Mutating a minibinder against an SRPBCC domain-containing protein

The target is an SRPBCC domain-containing protein from a Bacteroidota bacterium.

Target sequence: MNSTESAVIEGTLCKEVIINAPVSKVWKALTEKEQIDQWFMPPENFKPEIGNTFKMTGSKDGVSYPHTCTITEIIPEKILAYTWSISAIDGETLVTWELQEMNSGTKLTLTHSNWDKVKFNTTAISTNDYINGWNHFTNKLKEYSETL

Starting binder sequence: LREAYELLARAFRFFIRVLRERGERDAAREFERYLRRLEELARNGNAREFIRELRALQRFFRGFQRARRNGSIRWPSYIRYIKRVFRYALEDAQ

In silico complex, binder last:
Amino acid sequence: MNSTESAVIEGTLCKEVIINAPVSKVWKALTEKEQIDQWFMPPENFKPEIGNTFKMTGSKDGVSYPHTCTITEIIPEKILAYTWSISAIDGETLVTWELQEMNSGTKLTLTHSNWDKVKFNTTAISTNDYINGWNHFTNKLKEYSETL
Amino acid sequence: LREAYELLARAFRFFIRVLRERGERDAAREFERYLRRLEELARNGNAREFIRELRALQRFFRGFQRARRNGSIRWPSYIRYIKRVFRYALEDAQ
Repeated sequence: MNSTESAVIEGTLCKEVIINAPVSKVWKALTEKEQIDQWFMPPENFKPEIGNTFKMTGSKDGVSYPHTCTITEIIPEKILAYTWSISAIDGETLVTWELQEMNSGTKLTLTHSNWDKVKFNTTAISTNDYINGWNHFTNKLKEYSETL
Repeated sequence: LREAYELLARAFRFFIRVLRERGERDAAREFERYLRRLEELARNGNAREFIRELRALQRFFRGFQRARRNGSIRWPSYIRYIKRVFRYALEDAQ
């Protein structure tokens, strides 16, 4: 069996990026609303506090997909995690951003997990859309953080 | 030590608030007592005592978690968060 397509492995999508910027700058890019607006889907009601619920709207093929997210972990300059809920999916997934300080930059690890615990209620989107979206947004985060 | 205390306080203030909302009055009071002691030790720069108290809090949390395994509080993501908070707080205090 031959597959050339990236896949969610055991219910988890994982992406690692090396960012040539200090961990403090990458952390601010992840946690300050005005900075998030520059690289990501602009969040409504974002506060970097555990339990805070915020909203973002993605789109595909002219269709809007509102996301509702609740922060479940926040450890300064190390971990930001939040739930990920959209109407196209029955259940909730989890997004985890992890930062590790390197000698000359930051190792960023994004995981999007619990895909094995949810079900799409449409065929218009799939996990491949999230694989592509995260590639796009992590590249934008890298570029933004390196120009700070 | 202050940064370690602040990590613990952020996580446990949220947890304590939830415990009170759920009627876990005695547990909430015990977690608050640990936080007050840790704050004092951090303020005084008493690192060895801070680490001892932090490990005592960790043991208390594990016991609380086990006692509530089948109870009304089931927060797998919060458990993961607290475990990480303990790890990073210990690293910072050492």

Every structure here is a computed model, and every outcome is predicted rather than measured.

1. We begin with p.Leu7Ala + p.Arg10Met + p.Phe14Ala + p.Tyr81Val in the binder, and predicted binding is far weaker than for the starting design, our incumbent. In the incumbent's first helix, Leu7 rests against target Ile75 and Phe14 covers target Ile50 and Gly51. Tyr81, in the fourth helix, lies against both isoleucines and hydrogen-bonds to the backbone of target Ile74. Shrinking these side chains probably strips away hydrophobic contact, but the variant cannot be placed reliably on the target.

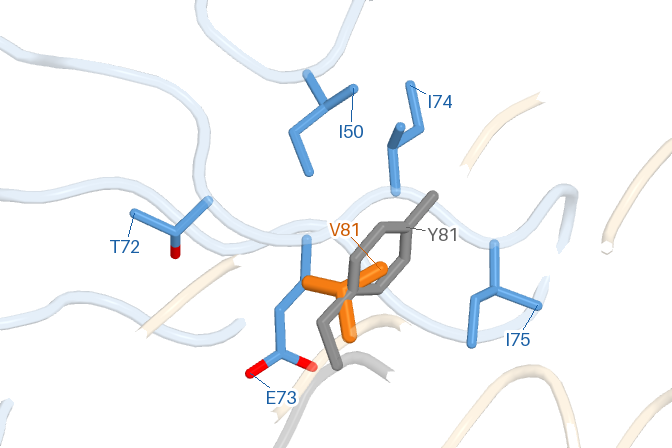
The p.Tyr81Val mutation, overlaid on the incumbent's pose, with the old side chain gray, the new one orange, and target residues including Ile50, Ile74 and Ile75 blue. Dashes in these pictures mark polar contacts in a single prediction; the text goes by what most predictions agree on, which may be fewer bonds.

2. With p.Leu7Arg + p.Phe14Tyr + p.Arg80Val + p.Arg84Lys, predicted affinity decreases sharply. The incumbent's Arg80 and Arg84, a turn apart on the fourth helix, both form salt bridges with target Glu73. Valine cannot supply that charge, while arginine at position 7 would bring a charge up to the greasy target Ile75. Either could hurt, though there is no dependable model of the new complex.

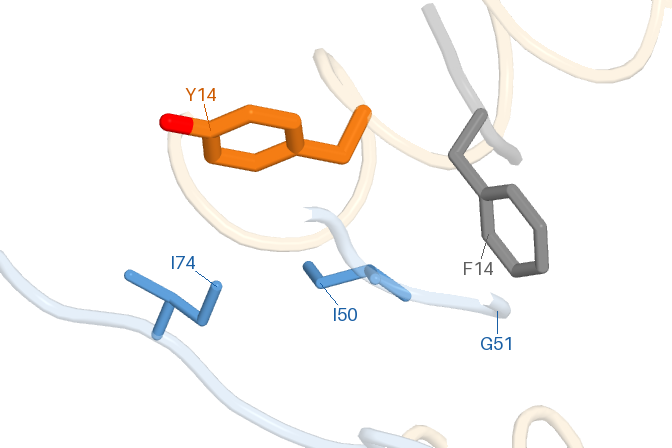
The p.Phe14Tyr mutation beside target Ile50, Gly51 and Ile74.

3. The combination p.Leu7Met + p.Phe14His + p.Tyr81His + p.Val85Pro is predicted to be strongly deleterious. No convincing binding mode emerges. The histidines offer smaller, more polar rings where the incumbent's aromatics cover target Ile50. Binder Val85 normally touches target Ile75, and proline, lacking a backbone amide hydrogen, may also distort the fourth helix.

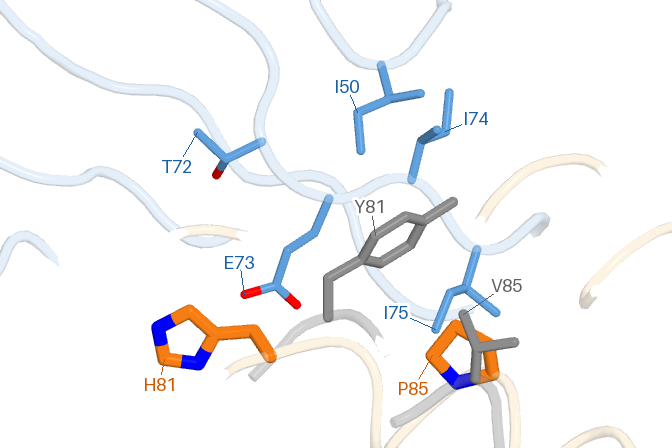
The mutations p.Tyr81His + p.Val85Pro on the incumbent's pose, with target Ile50 and Thr72 through Ile75.

4. Next is p.Leu7Phe alone, and the predicted effect is negative. Where leucine meets only target Ile75, the ring also reaches target Pro76 and Lys78, and binder Arg10 settles against target Ile74. These added contacts do not explain the decline, but they show that touching more of the target need not improve a design.

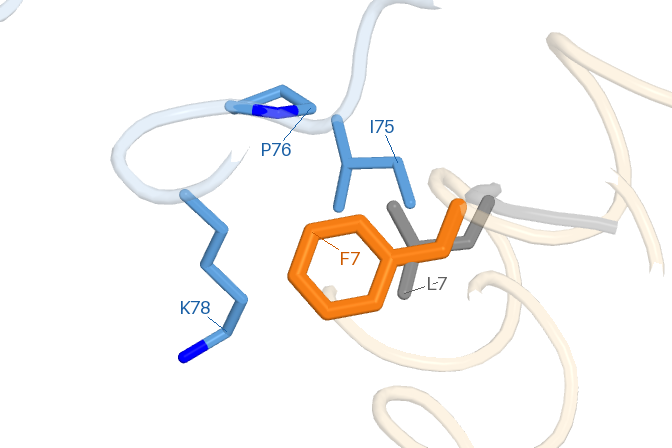
The p.Leu7Phe mutation with target Ile75, Pro76 and Lys78.

5. The variant p.Arg10Glu + p.Ser77Gly + p.Arg84Trp + p.Val85Arg is expected to be a much weaker binder. Its placement is uncertain, so we reason from the incumbent. Tryptophan cannot keep Arg84's salt bridge to target Glu73, and arginine at 85 puts a charge by target Ile75. Glycine removes the side chain that meets target Thr72 and tends to loosen helices.

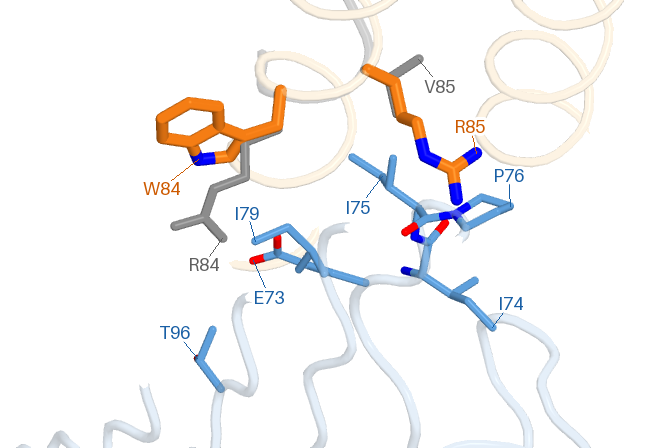
The mutations p.Arg84Trp + p.Val85Arg on the incumbent's pose, near target Glu73, Ile75 and Ile79.

6. For p.Arg10Ser + p.Leu54Ile + p.Asn70Asp + p.Asp92Leu, predicted binding is weaker. Binder Arg10 grazes target Ile50, Ile74 and Pro76, whereas serine only brushes Ile50. The other mutated positions make no lasting contact before or after. Binder Arg80 also loses its hydrogen bond to target Thr96, so the cost may be partly indirect. The starting design remains the incumbent.

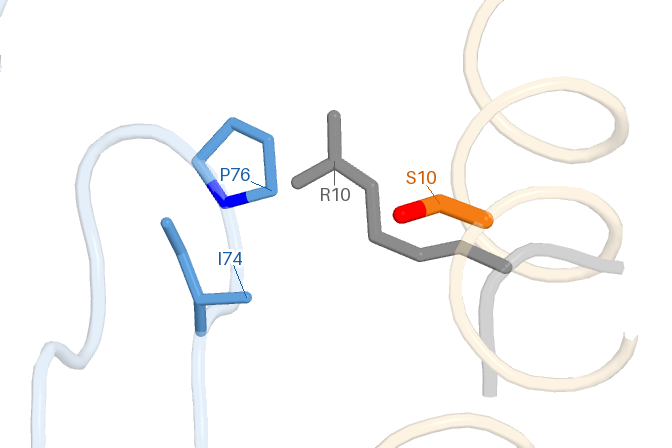
The p.Arg10Ser mutation with target Ile74 and Pro76.

7. With p.Ser77Leu, predicted affinity increases, and this variant becomes the incumbent. Serine on the binder's fourth helix touches target Thr72; leucine keeps that contact and extends to target Leu94. A larger nonpolar side chain plausibly covers these strand residues better, and leucine also suits a helix. Elsewhere, binder Arg74 gains a salt bridge to target Glu92, while binder Tyr78 leaves target Ile50.

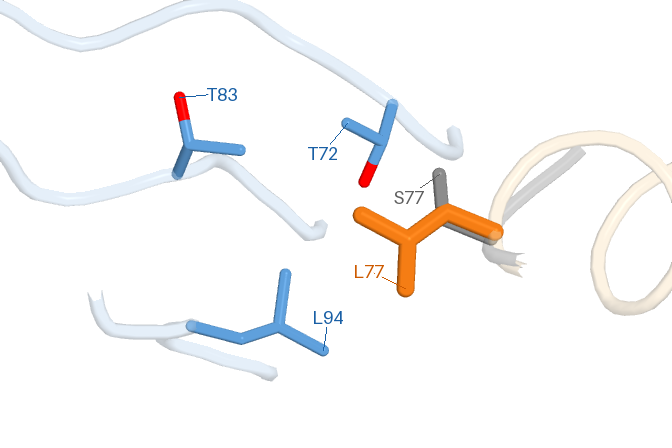
The p.Ser77Leu mutation among target Thr72, Thr83 and Leu94.

8. The single mutation p.Arg74Val is predicted to be deleterious. Arginine, early in the fourth helix, lies along target Thr83 and pairs with target Glu92. Short, uncharged valine only skims Thr83, which suggests that reach and positive charge matter here. Binder Tyr78 regains target Ile50, but binder Arg80 loses its hydrogen bond to target Thr96.

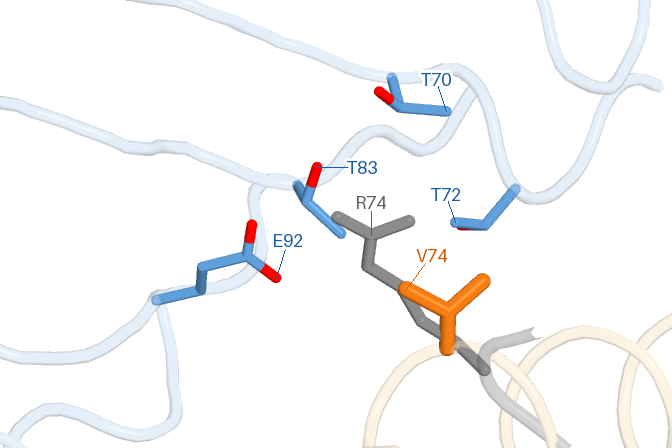
The p.Arg74Val mutation with target Thr70, Thr72, Thr83 and Glu92.

9. This step makes p.Arg10Phe + p.Phe14Glu + p.Leu77Ser + p.Arg80Phe, and the predicted effect is strongly negative. It undoes the leucine that reaches target Leu94, removes Arg80's charge from beside target Glu73, and offers a carboxylate to the nonpolar target Ile50. All are plausible liabilities, but no trustworthy complex is available to inspect.

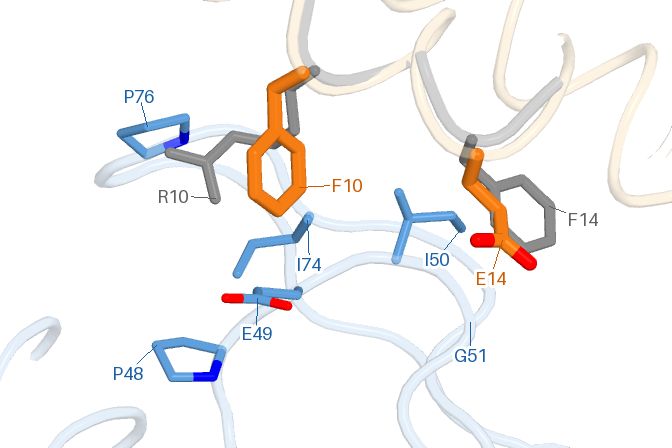
The mutations p.Arg10Phe + p.Phe14Glu on the incumbent's pose, near target Pro48, Glu49, Ile50 and Gly51.

10. When p.Arg10Ser is tried by itself, predicted affinity decreases. In the present incumbent, Arg10 donates a hydrogen bond to the backbone of target Pro48; serine manages only a glancing touch on target Ile50. Binder Arg80 also loses target Thr96, and binder Val85 loses target Ile75. The long side chain may help seat this edge of the binder.

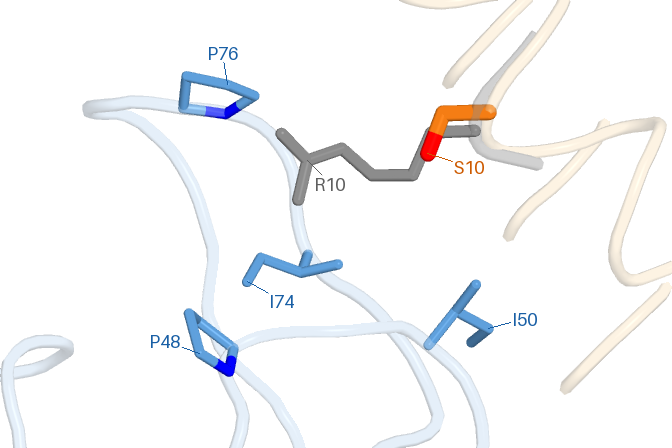
The p.Arg10Ser mutation with target Pro48, Ile50, Ile74 and Pro76.

11. With p.Phe14Met + p.Arg17Gln + p.Arg74Asn + p.Tyr88Phe, predicted binding is much weaker. The variant finds no well-defined position. Asparagine at 74 forfeits the charge that pairs with target Glu92, echoing step 8, and methionine removes the ring over target Ile50 and Gly51. Binder Tyr88, which leans on target Ile75 and Lys78, loses its hydroxyl, while Arg17 has no stable contact to lose. Their separate costs are unknown.

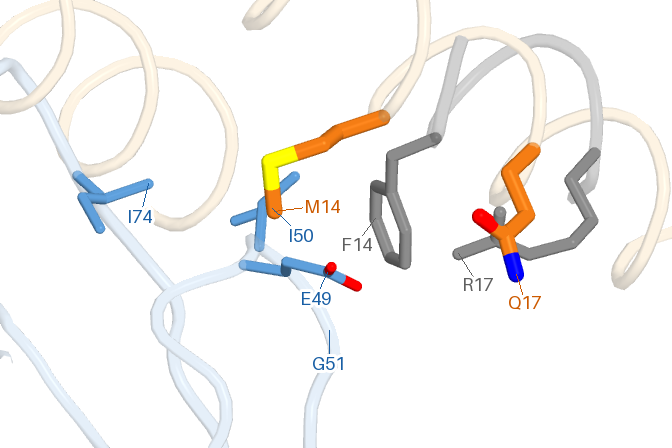
The mutations p.Phe14Met + p.Arg17Gln on the incumbent's pose, with target Glu49, Ile50, Gly51 and Ile74.

12. The variant p.Arg10Gln + p.Ile73Tyr + p.Pro76Asn + p.Asp92Trp is expected to be a stronger binder, and all four mutations pass into the new incumbent. Previously unengaged positions at opposite ends of the fourth helix now reach the target: Tyr73 meets target Glu92 and Asn114, and Trp92 meets target Ile75. Binder Asn76, like the proline, has no persistent contact, and binder Tyr78 gains target Thr72. In exchange, Gln10 gives up the hydrogen bond to target Pro48, binder Arg80 loses target Thr96, and binder Tyr81 loses target Ile75. The new aromatics may outweigh these losses by lengthening the interface, but no mutation can be credited alone.

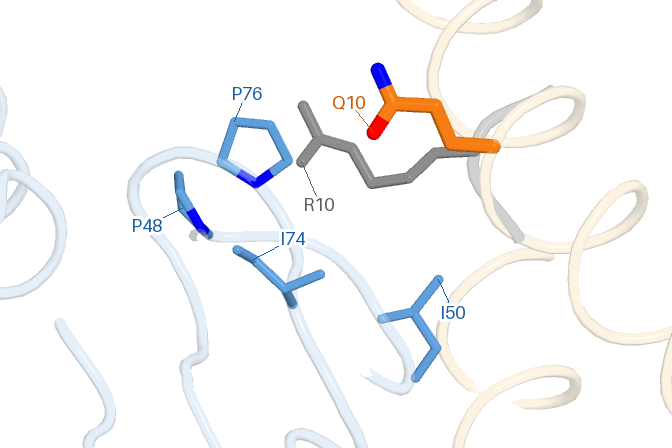
The p.Arg10Gln mutation with target Pro48, Ile50, Ile74 and Pro76.

13. The mutation p.Asn70Asp is predicted to be neutral, so the incumbent stays. Neither side chain at this binder loop position holds a contact with the target, which is probably why the added negative charge matters little.

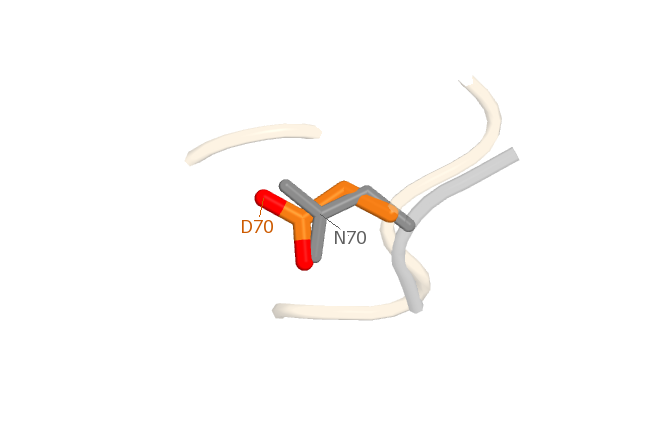
The p.Asn70Asp mutation, with no target residue near enough to draw.

14. For p.Tyr73Ala + p.Leu77Ile + p.Arg80Gln + p.Arg84Ile, predicted affinity decreases greatly. The modelled complex is unreliable, but the chemistry is suggestive. Both arginines that pair with target Glu73 are gone, as is the ring against target Glu92 and Asn114. Isoleucine at 77 stays hydrophobic, though its branching near the backbone may fit target Thr72 and Leu94 differently.

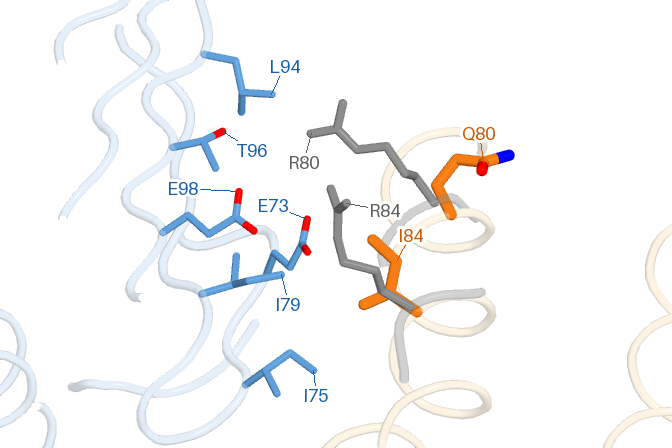
The mutations p.Arg80Gln + p.Arg84Ile near target Glu73, Ile75, Ile79 and Thr96.

15. With p.Leu57Ile, predicted binding is essentially unchanged, and the mutation is not kept. Neither isomer engages the target from this site in the binder's third helix. Binder Tyr81 does lose its hydrogen bond to the backbone of target Ile74, hinting that this bond is not decisive on its own.

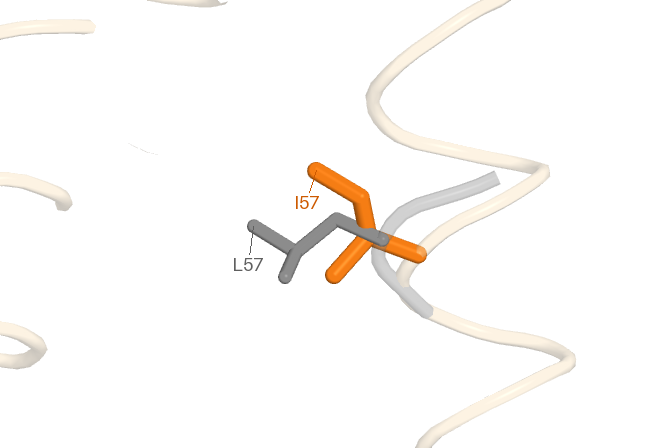
The p.Leu57Ile mutation, with no target residue within drawing range.

16. The set p.Phe14Ile + p.Arg74Thr + p.Arg80Lys + p.Trp92Asp has a large negative predicted effect. Binder Ile14 keeps target Ile50 but not Gly51, while Thr74 and Asp92 no longer engage the target. Lys80 retains the charge yet only brushes target Glu73 and Leu94, so lysine does not reproduce arginine's salt bridge here. Binder Tyr73, Tyr78 and Tyr81 also shed contacts. A new salt bridge from binder Arg84 to target Glu98, and Tyr81's return to target Ile75, apparently cannot compensate.

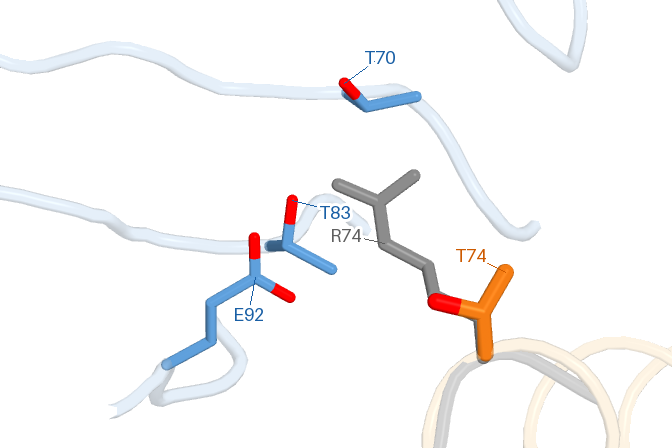
The p.Arg74Thr mutation with target Thr70, Thr83 and Glu92.

17. The charge reversal p.Arg25Glu is predicted to be neutral, and the incumbent stands. This position in the binder's second helix makes no sustained target contact with either charge, consistent with the lack of effect.

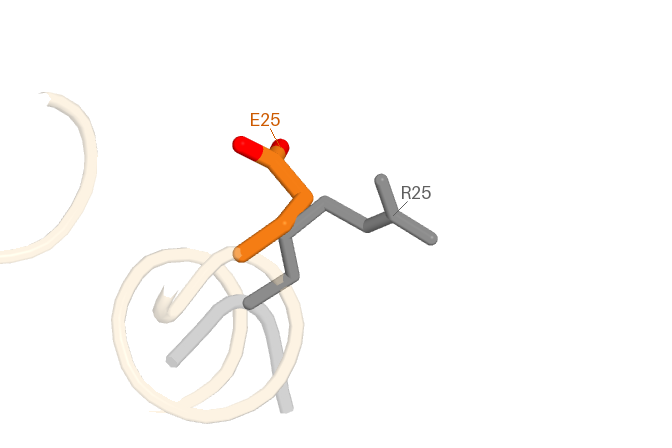
The p.Arg25Glu mutation, with no target residue close enough to show.

The best design overall comes from step 12 and carries p.Arg10Gln + p.Ile73Tyr + p.Pro76Asn + p.Ser77Leu + p.Asp92Trp. Its predicted binding is far stronger than the starting design's, and its interface is modelled with confidence.

Final binder sequence: LREAYELLAQAFRFFIRVLRERGERDAAREFERYLRRLEELARNGNAREFIRELRALQRFFRGFQRARRNGSYRWNLYIRYIKRVFRYALEWAQ

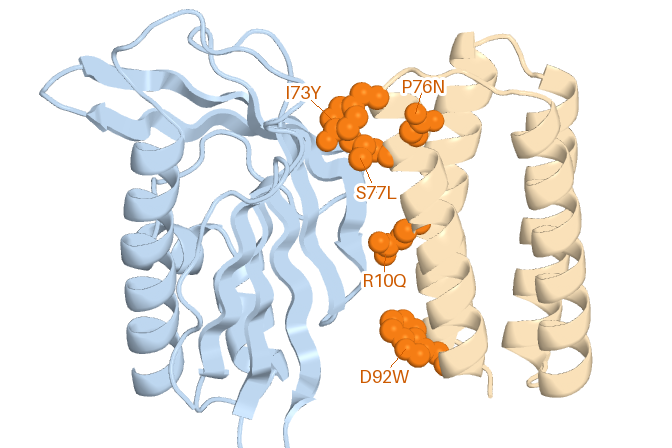
The whole final complex, with the target pale blue, the binder pale orange, and side chains that differ from the start as orange spheres.

So what does this target want? The predictions favor a helix laid along its strands, with nonpolar side chains covering the exposed hydrophobic residues. Binder Phe14 and Tyr81 cover target Ile50, while binder Leu7, Tyr88 and Trp92 gather around target Ile75. Leucine at binder position 77, reaching target Thr72 and Leu94, is the one gain isolated by a single mutation. The aromatics at 73 and 92 are favored as part of a group.

The predictions also favor arginines facing the target's glutamates: binder Arg74 for Glu92, and binder Arg80 and Arg84 for Glu73, although only Arg74 is tested alone. They disfavor phenylalanine at binder position 7 and serine at 10. Judging from combined mutations, they also argue against shrinking or charging the hydrophobic contacts, replacing those arginines, or putting proline or glycine within the main binding helix. The single mutations away from the interface, at binder positions 25, 57 and 70, bring no predicted gain.